Tuning a minibinder against ribosomal protein bS16

A lysine in a loop of the small ribosomal subunit protein bS16, from Chloroflexus aggregans, lay where the parts of a 66-residue minibinder converged. Both helices of the binder touched it, as did the loop after the binder's first strand. All structures and binding outcomes described here were computed predictions, not measurements.

Target sequence: MVKIRLRRTGKTKQPSYRIVVADSRSPRDGKFIETIGYYLPTRQPKVLEVNADRARYWLGVGAQPTDVVVKLLKRVNILDEQGKVVAES

Starting binder sequence: SNFITINANDLEEDGFLAEIMTLAYLEYAKEVKEEGEETEEAKEEARQMKKDAKKLMKEYLEAKAQ

Predicted complex (target, then binder):
Amino acid sequence: MVKIRLRRTGKTKQPSYRIVVADSRSPRDGKFIETIGYYLPTRQPKVLEVNADRARYWLGVGAQPTDVVVKLLKRVNILDEQGKVVAES
Amino acid sequence: SNFITINANDLEEDGFLAEIMTLAYLEYAKEVKEEGEETEEAKEEARQMKKDAKKLMKEYLEAKAQ
Repeated sequence: MVKIRLRRTGKTKQPSYRIVVADSRSPRDGKFIETIGYYLPTRQPKVLEVNADRARYWLGVGAQPTDVVVKLLKRVNILDEQGKVVAES
Repeated sequence: SNFITINANDLEEDGFLAEIMTLAYLEYAKEVKEEGEETEEAKEEARQMKKDAKKLMKEYLEAKAQ
């Protein structure tokens, strides 16, 4: 099963997070398939960036976002309130 | 290409990002426990995520109180 999850990267005092696509059978800190976004909580302003085309592609082929990623994708209007992929309208 | 960027320039976005970090920590900690493999690396990562979440929430609450 392919999942979309947040992965912490960066230094202990300068954290950064990536939104990654990974096989759920892979170790948590192991290889991932693709990075489709990032979250920089220590920047000013704080930044969340999502590659909508890549997110839509992976969702369309059945990748399963974790609960936190679902909230991110809803905020950027890639998923609707019911968790379905929003068609461009 | 179709990048969507959120820059947290107001209190609503700060609150959203603080909530996201809290949920990310809780989700990761649950996954580590359920997989039954609590390596030292996994414990350290969970601890760092918890610190990240607490710092962001504190910053948000302080900004909101102003």

That lysine was K46. Binder N2, I4, I6 and A8 formed backbone hydrogen bonds with target A52, V50, L48 and K46, pairing strand with strand. The binder's first helix laid F16, I20 and L23 against the target helix bearing V68, K71, L72 and R75, then continued toward target R28. Its second helix lay across target R8 and Y17. Each step altered the best design so far, called the baseline, and was judged against it.

In step 1, the F3→H variant was predicted to keep the affinity of the baseline. On the binder's strand, phenylalanine had rested against target E49 and N51, whereas histidine touched only E49. Elsewhere, binder E31 gained a salt bridge to target R28. The phenyl ring appeared dispensable, but histidine offered no advantage and was not kept.

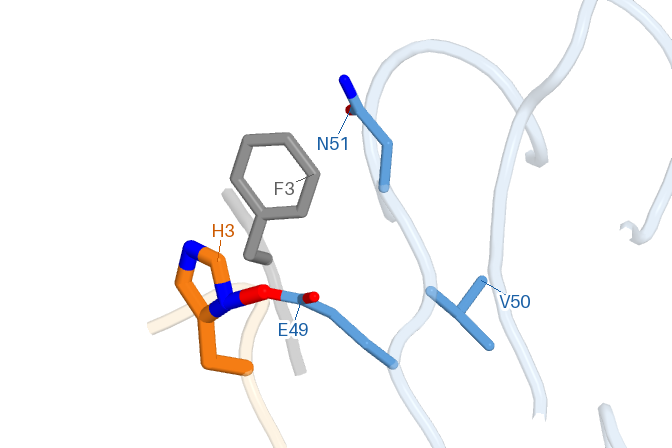
The F3→H substitution, with the old side chain in gray, the new one in orange and target E49, V50 and N51 in blue. Here and below, any dashes link polar atoms that lie close in one sampled model; a bond that most other predictions lack is treated as absent in the text.

After L23→V in step 2, the modelled binder held the target about as tightly as the baseline did. The smaller valine still reached target V68 and K71 from the first helix, which may explain the tolerance, although binder F16 lost touch with target L72. Leucine stayed.

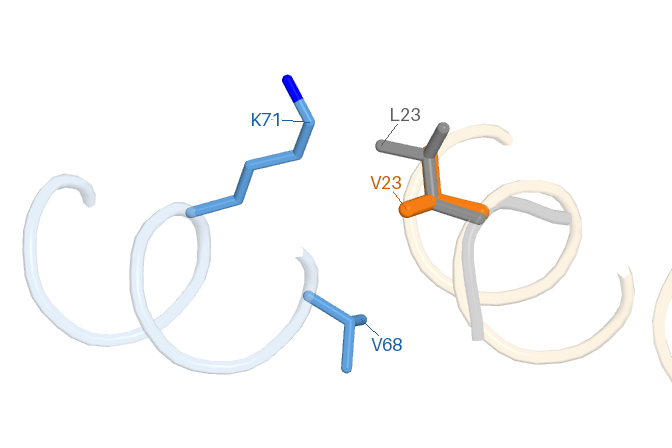
The L23→V substitution beside target V68 and K71.

The E35→K variant of step 3 was computed to perform on par with the baseline. Reversing this charge late in the first helix removed a salt bridge to target R28 and put a positive group near target R5. Binder E31 paired with R28 instead, perhaps offsetting the cost. The substitution was set aside.

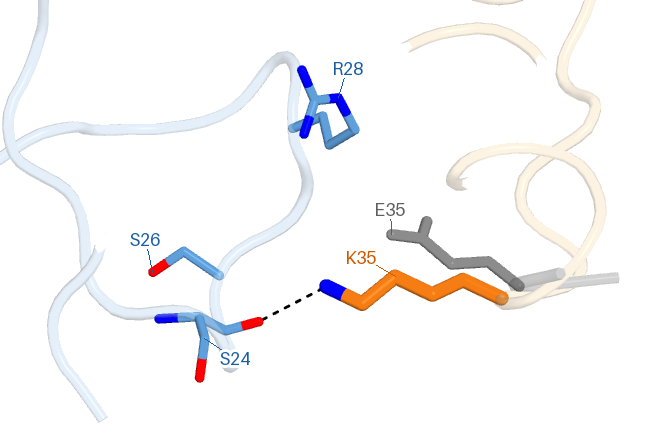
The E35→K substitution with target S24, S26 and R28.

Were the binder to take on Q48→D, as in step 4, the expected result would be no change in binding. Glutamine in the second helix had touched target R8 and T12, while the shorter aspartate reached only R8 and formed no salt bridge despite its charge. The starting design remained the baseline.

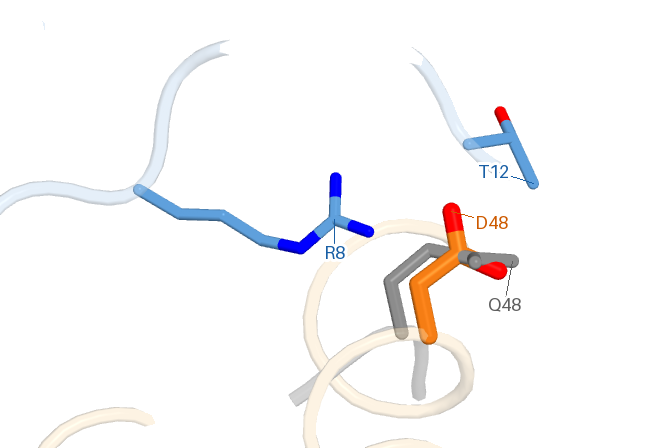
The Q48→D substitution near target R8 and T12.

For E45→Q in step 5, the predicted binding outlook was positive. Both side chains lay against target R8 from the second helix, but glutamine also formed a hydrogen bond with target D29. Binder Y28 gained packing and a hydrogen bond with the same aspartate. An amide can donate a hydrogen bond to a carboxylate that glutamate would repel, so removing the charge probably let this region settle against the target loop. This variant became the baseline.

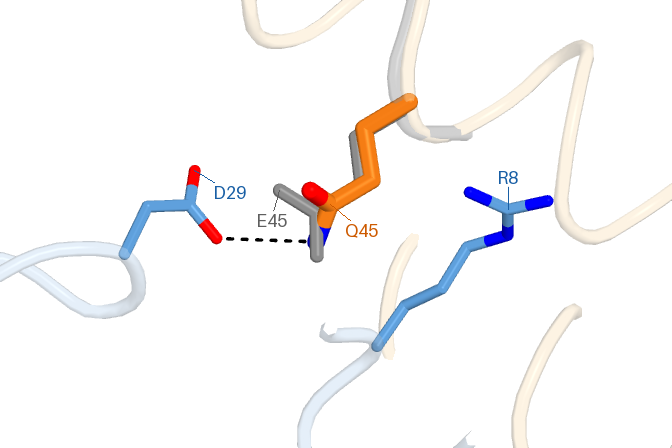
The E45→Q substitution with target R8 and D29.

In step 6, the E31→D variant was expected to match the affinity of the new baseline. Glutamate in the first helix had formed a salt bridge with target R5, whereas aspartate merely grazed target R28. A new salt bridge from binder E37 to R28 may have compensated. E31 was retained.

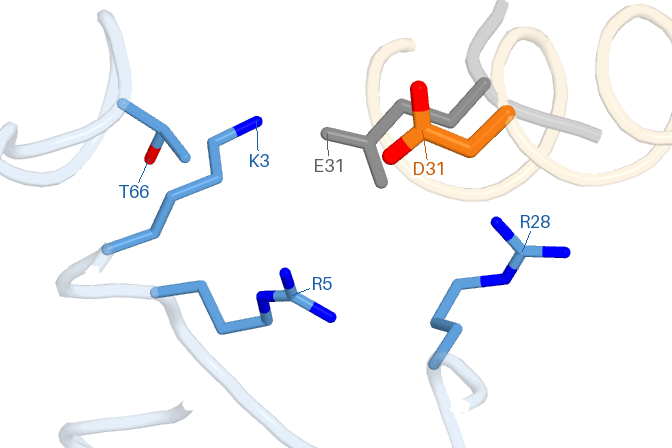
The E31→D substitution among target K3, R5, R28 and T66.

After S1→G and I6→V in step 7, the binder was predicted to hold the target more loosely. The terminal glycine gained a backbone hydrogen bond to target D53, which serine had only brushed. Valine preserved the strand pairing and the contact with target R75, but lost isoleucine's packing against target L48 and V76. Thinner hydrophobic packing was a plausible cause, although neither substitution was tested alone. Both were dropped.

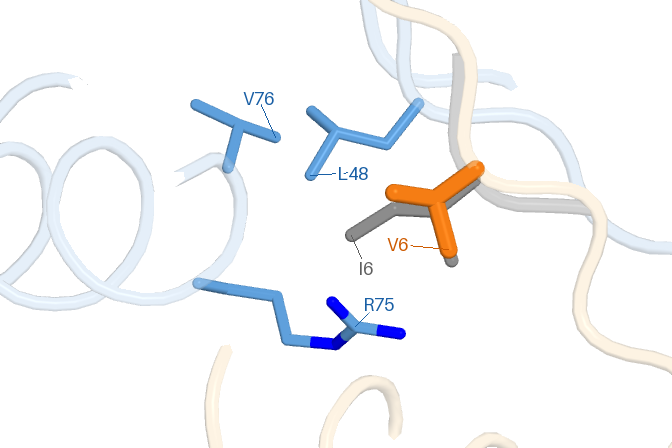
The I6→V substitution beside target L48, R75 and V76.

The F16→Q variant of step 8 performed worse than the baseline in the prediction. From the first helix, the ring had covered target K71, L72 and R75, while glutamine offered just a hydrogen bond to R75. The salt bridges from binder E13 and D14 to target R75 and K46 also disappeared, though binder N9 gained hydrogen bonds. Lysine and arginine have long hydrocarbon stems, so this charged patch probably suited a broad nonpolar partner. Phenylalanine stayed.

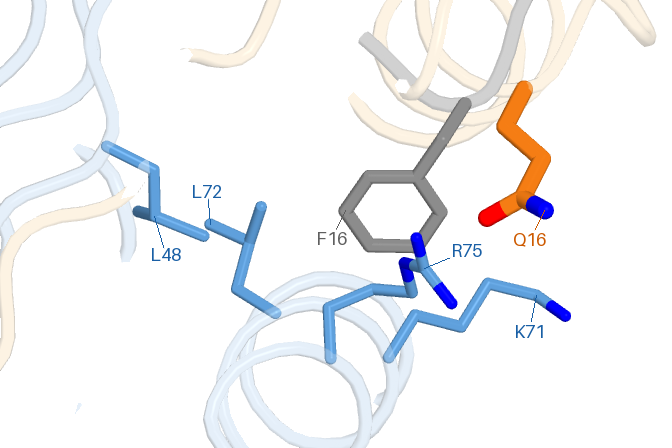
The F16→Q substitution with target L48, K71, L72 and R75.

Taking on V32→E in step 9 brought a predicted loss of binding. Valine in the first helix had leaned against target R28. Glutamate, although opposite in charge to the arginine, hardly met it, and binder F16 and L17 lost contact with target K71 and L48, respectively. Compact packing seemed more useful here than an unpaired charge, and valine was kept.

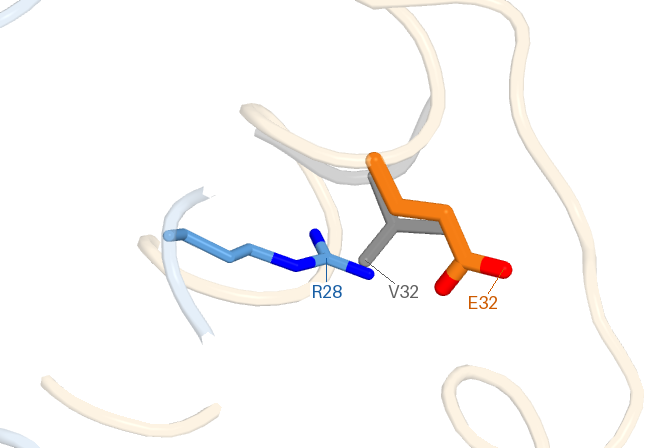
The V32→E substitution near target R28.

For E13→A with D52→G in step 10, the computed binding outlook was negative. Alanine in the first helix gave up the salt bridge to target R75, although binder E12 formed one instead. Glycine in the second helix lost the salt bridge to target R8, the hydrogen bond to target Y17 and the packing against target P15 and Y17. Glycine also tends to destabilize helices, but the cost could not be assigned to either substitution. Neither was carried forward.

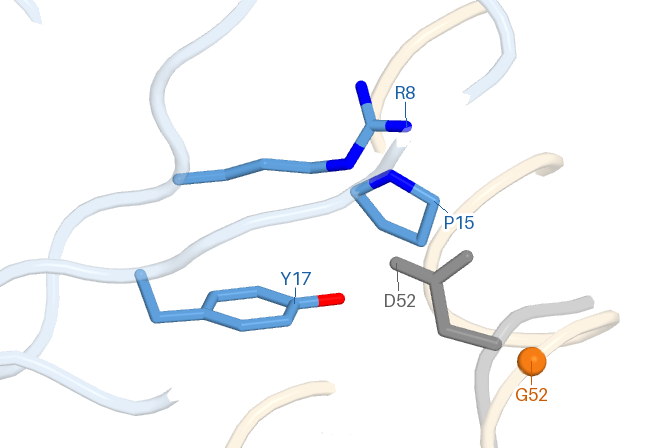
The D52→G substitution with target R8, P15 and Y17.

In step 11, the variant carrying S1→Y and Q45→L was predicted to lose affinity. The terminal tyrosine found no lasting partner. Leucine still touched target R8 but could not hydrogen-bond to target D29, and binder M49 lost its contact with R8. This fitted a preference for a neutral polar group at binder position 45, though the tyrosine might also have contributed. The baseline stood.

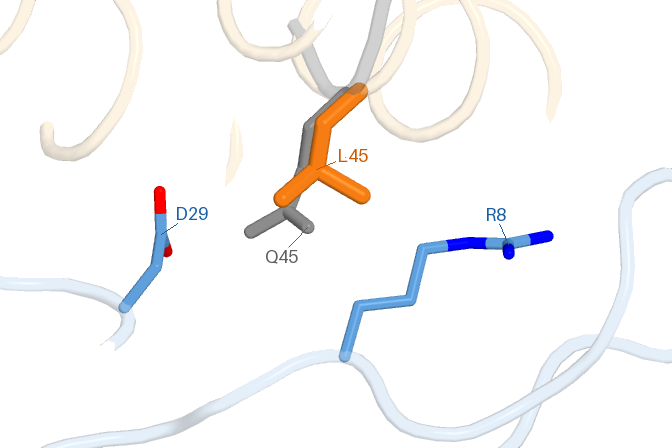
The Q45→L substitution beside target R8 and D29.

After N9→I and E13→D in step 12, the modelled grip on the target was looser than the baseline's. The loop asparagine had touched target P45, and the glutamate had paired with target R75, but neither replacement kept a steady contact. Binder D14 also lost its salt bridge to target K46. Aspartate may have been too short to reach R75, although its effect could not be separated from the loop change. Both were discarded.

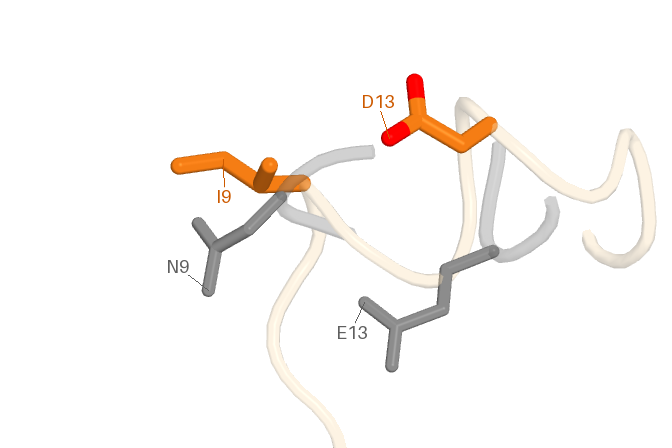
The N9→I and E13→D substitutions, with the old binder superimposed on the new pose.

The L17→M variant of step 13 was predicted to outperform the baseline. Methionine in the first helix preserved the backbone hydrogen bond to target Y39 and the packing against target Y39, K46 and L48, and it also reached target V47. Its longer, unbranched side chain probably fitted better along the target strand, even though binder F16 and D52 lost packing against target K71 and Y17, respectively. M17 joined Q45 in the baseline.

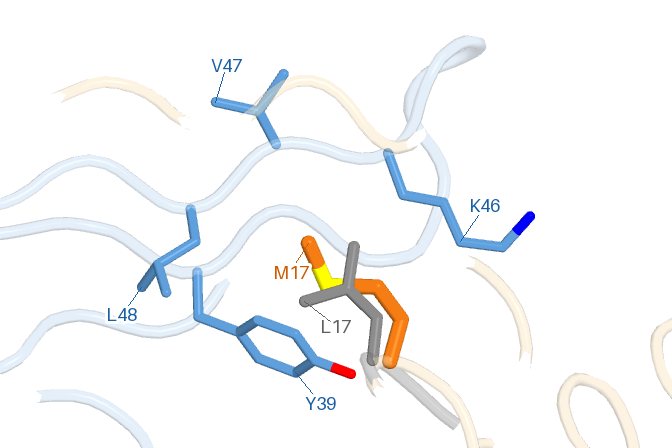
The L17→M substitution among target Y39, K46, V47 and L48.

When the binder took on L23→M and Q48→L in step 14, the result was a computed improvement in binding. Methionine kept leucine's partners, target V68 and K71. The new leucine touched target R8 and T12, where glutamine in this baseline had reached only R8. Binder F16 and E19 gained packing against target K71, and binder T5 gained a hydrogen bond to target E49. Fuller nonpolar coverage by either helix could have been responsible, and both substitutions entered the baseline.

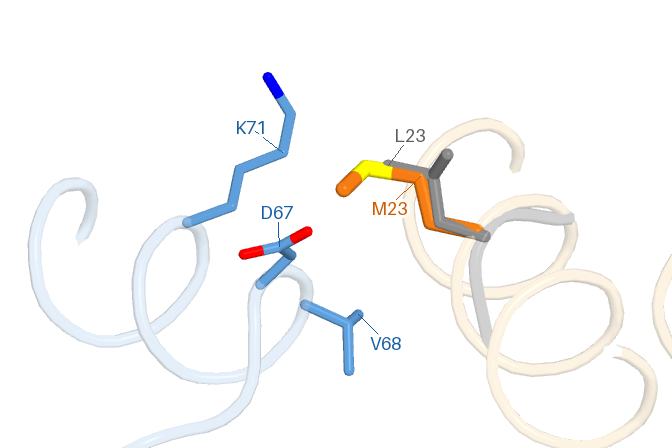
The L23→M substitution with target D67, V68 and K71.

For A8→I with F16→E in step 15, the predicted binding outlook was unfavorable. Isoleucine in the loop kept its contacts with target K46 and added target Y39. Glutamate exchanged the ring's packing for a salt bridge to target R75, while binder M17 lost its hydrogen bond to Y39 and its contact with K46. The result echoed F16→Q, although the bulkier isoleucine might also have crowded M17. Neither was kept.

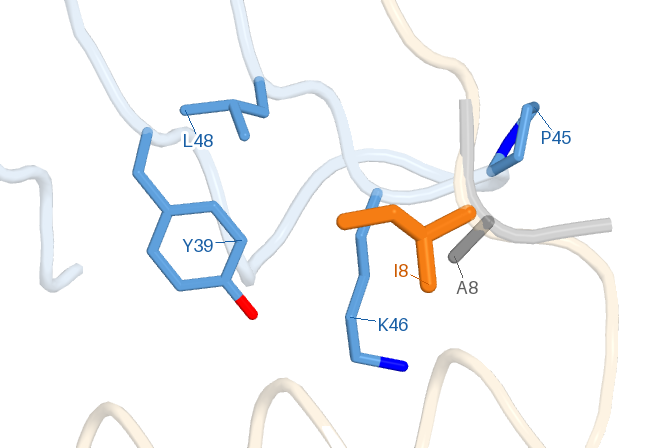
The A8→I substitution near target Y39, P45, K46 and L48.

In step 16, the variant with F3→H and T5→V was expected to retain the baseline's affinity. The two strand positions traded roles: histidine formed a hydrogen bond to target E49 where phenylalanine had packed, and valine packed where threonine had hydrogen-bonded. Histidine kept the contact with target N51 but not V50. The exchange appeared roughly even, and the baseline was unchanged.

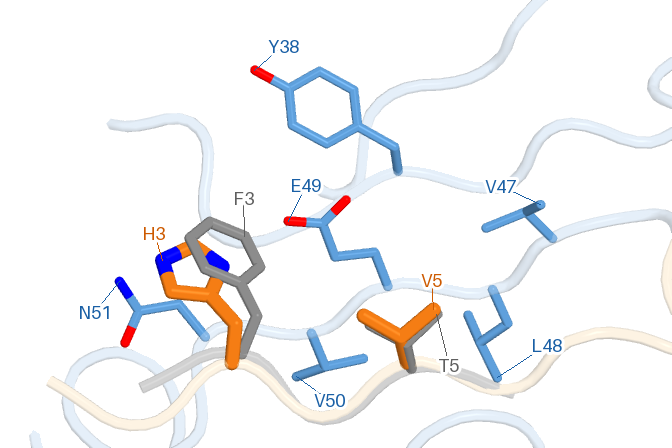
The F3→H and T5→V substitutions with target Y38, V47, L48, E49, V50 and N51.

The best design was therefore that of step 14, carrying L17→M, L23→M, E45→Q and Q48→L. It was predicted to bind far better than the starting design.

Final binder sequence: SNFITINANDLEEDGFMAEIMTMAYLEYAKEVKEEGEETEEAKEQARLMKKDAKKLMKEYLEAKAQ

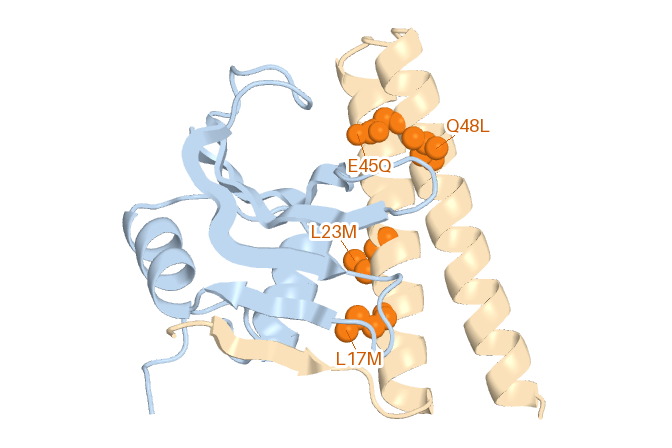
The final complex, with the target in pale blue, the binder in pale orange and the side chains that differ from the start as orange spheres.

The predictions favored a binder whose backbone paired with the target from K46 to A52, with isoleucines at binder positions 4 and 6 and some freedom at 3 and 5. In the first helix, they favored an aromatic ring at 16 against target K71, L72 and R75, methionine at 17 reaching target V47, and nonpolar side chains at 20 and 23 over target V68. The second helix fared best with leucine at 48, adopted only together with M23, and a neutral amide at 45. That amide's hydrogen bond to target D29 was absent from the final model, although the one from binder Y28 persisted.

Around this core, the favored design kept binder E13, D14 and D52 paired with target R75, K46 and R8, while the acids at binder positions 31 and 35 tolerated the changes tried. The predictions argued against polar replacements at 16 and glutamate at 32. Less certainly, because these substitutions came paired with others, they also argued against leucine at 45 and shorter side chains at 6, 13 and 52.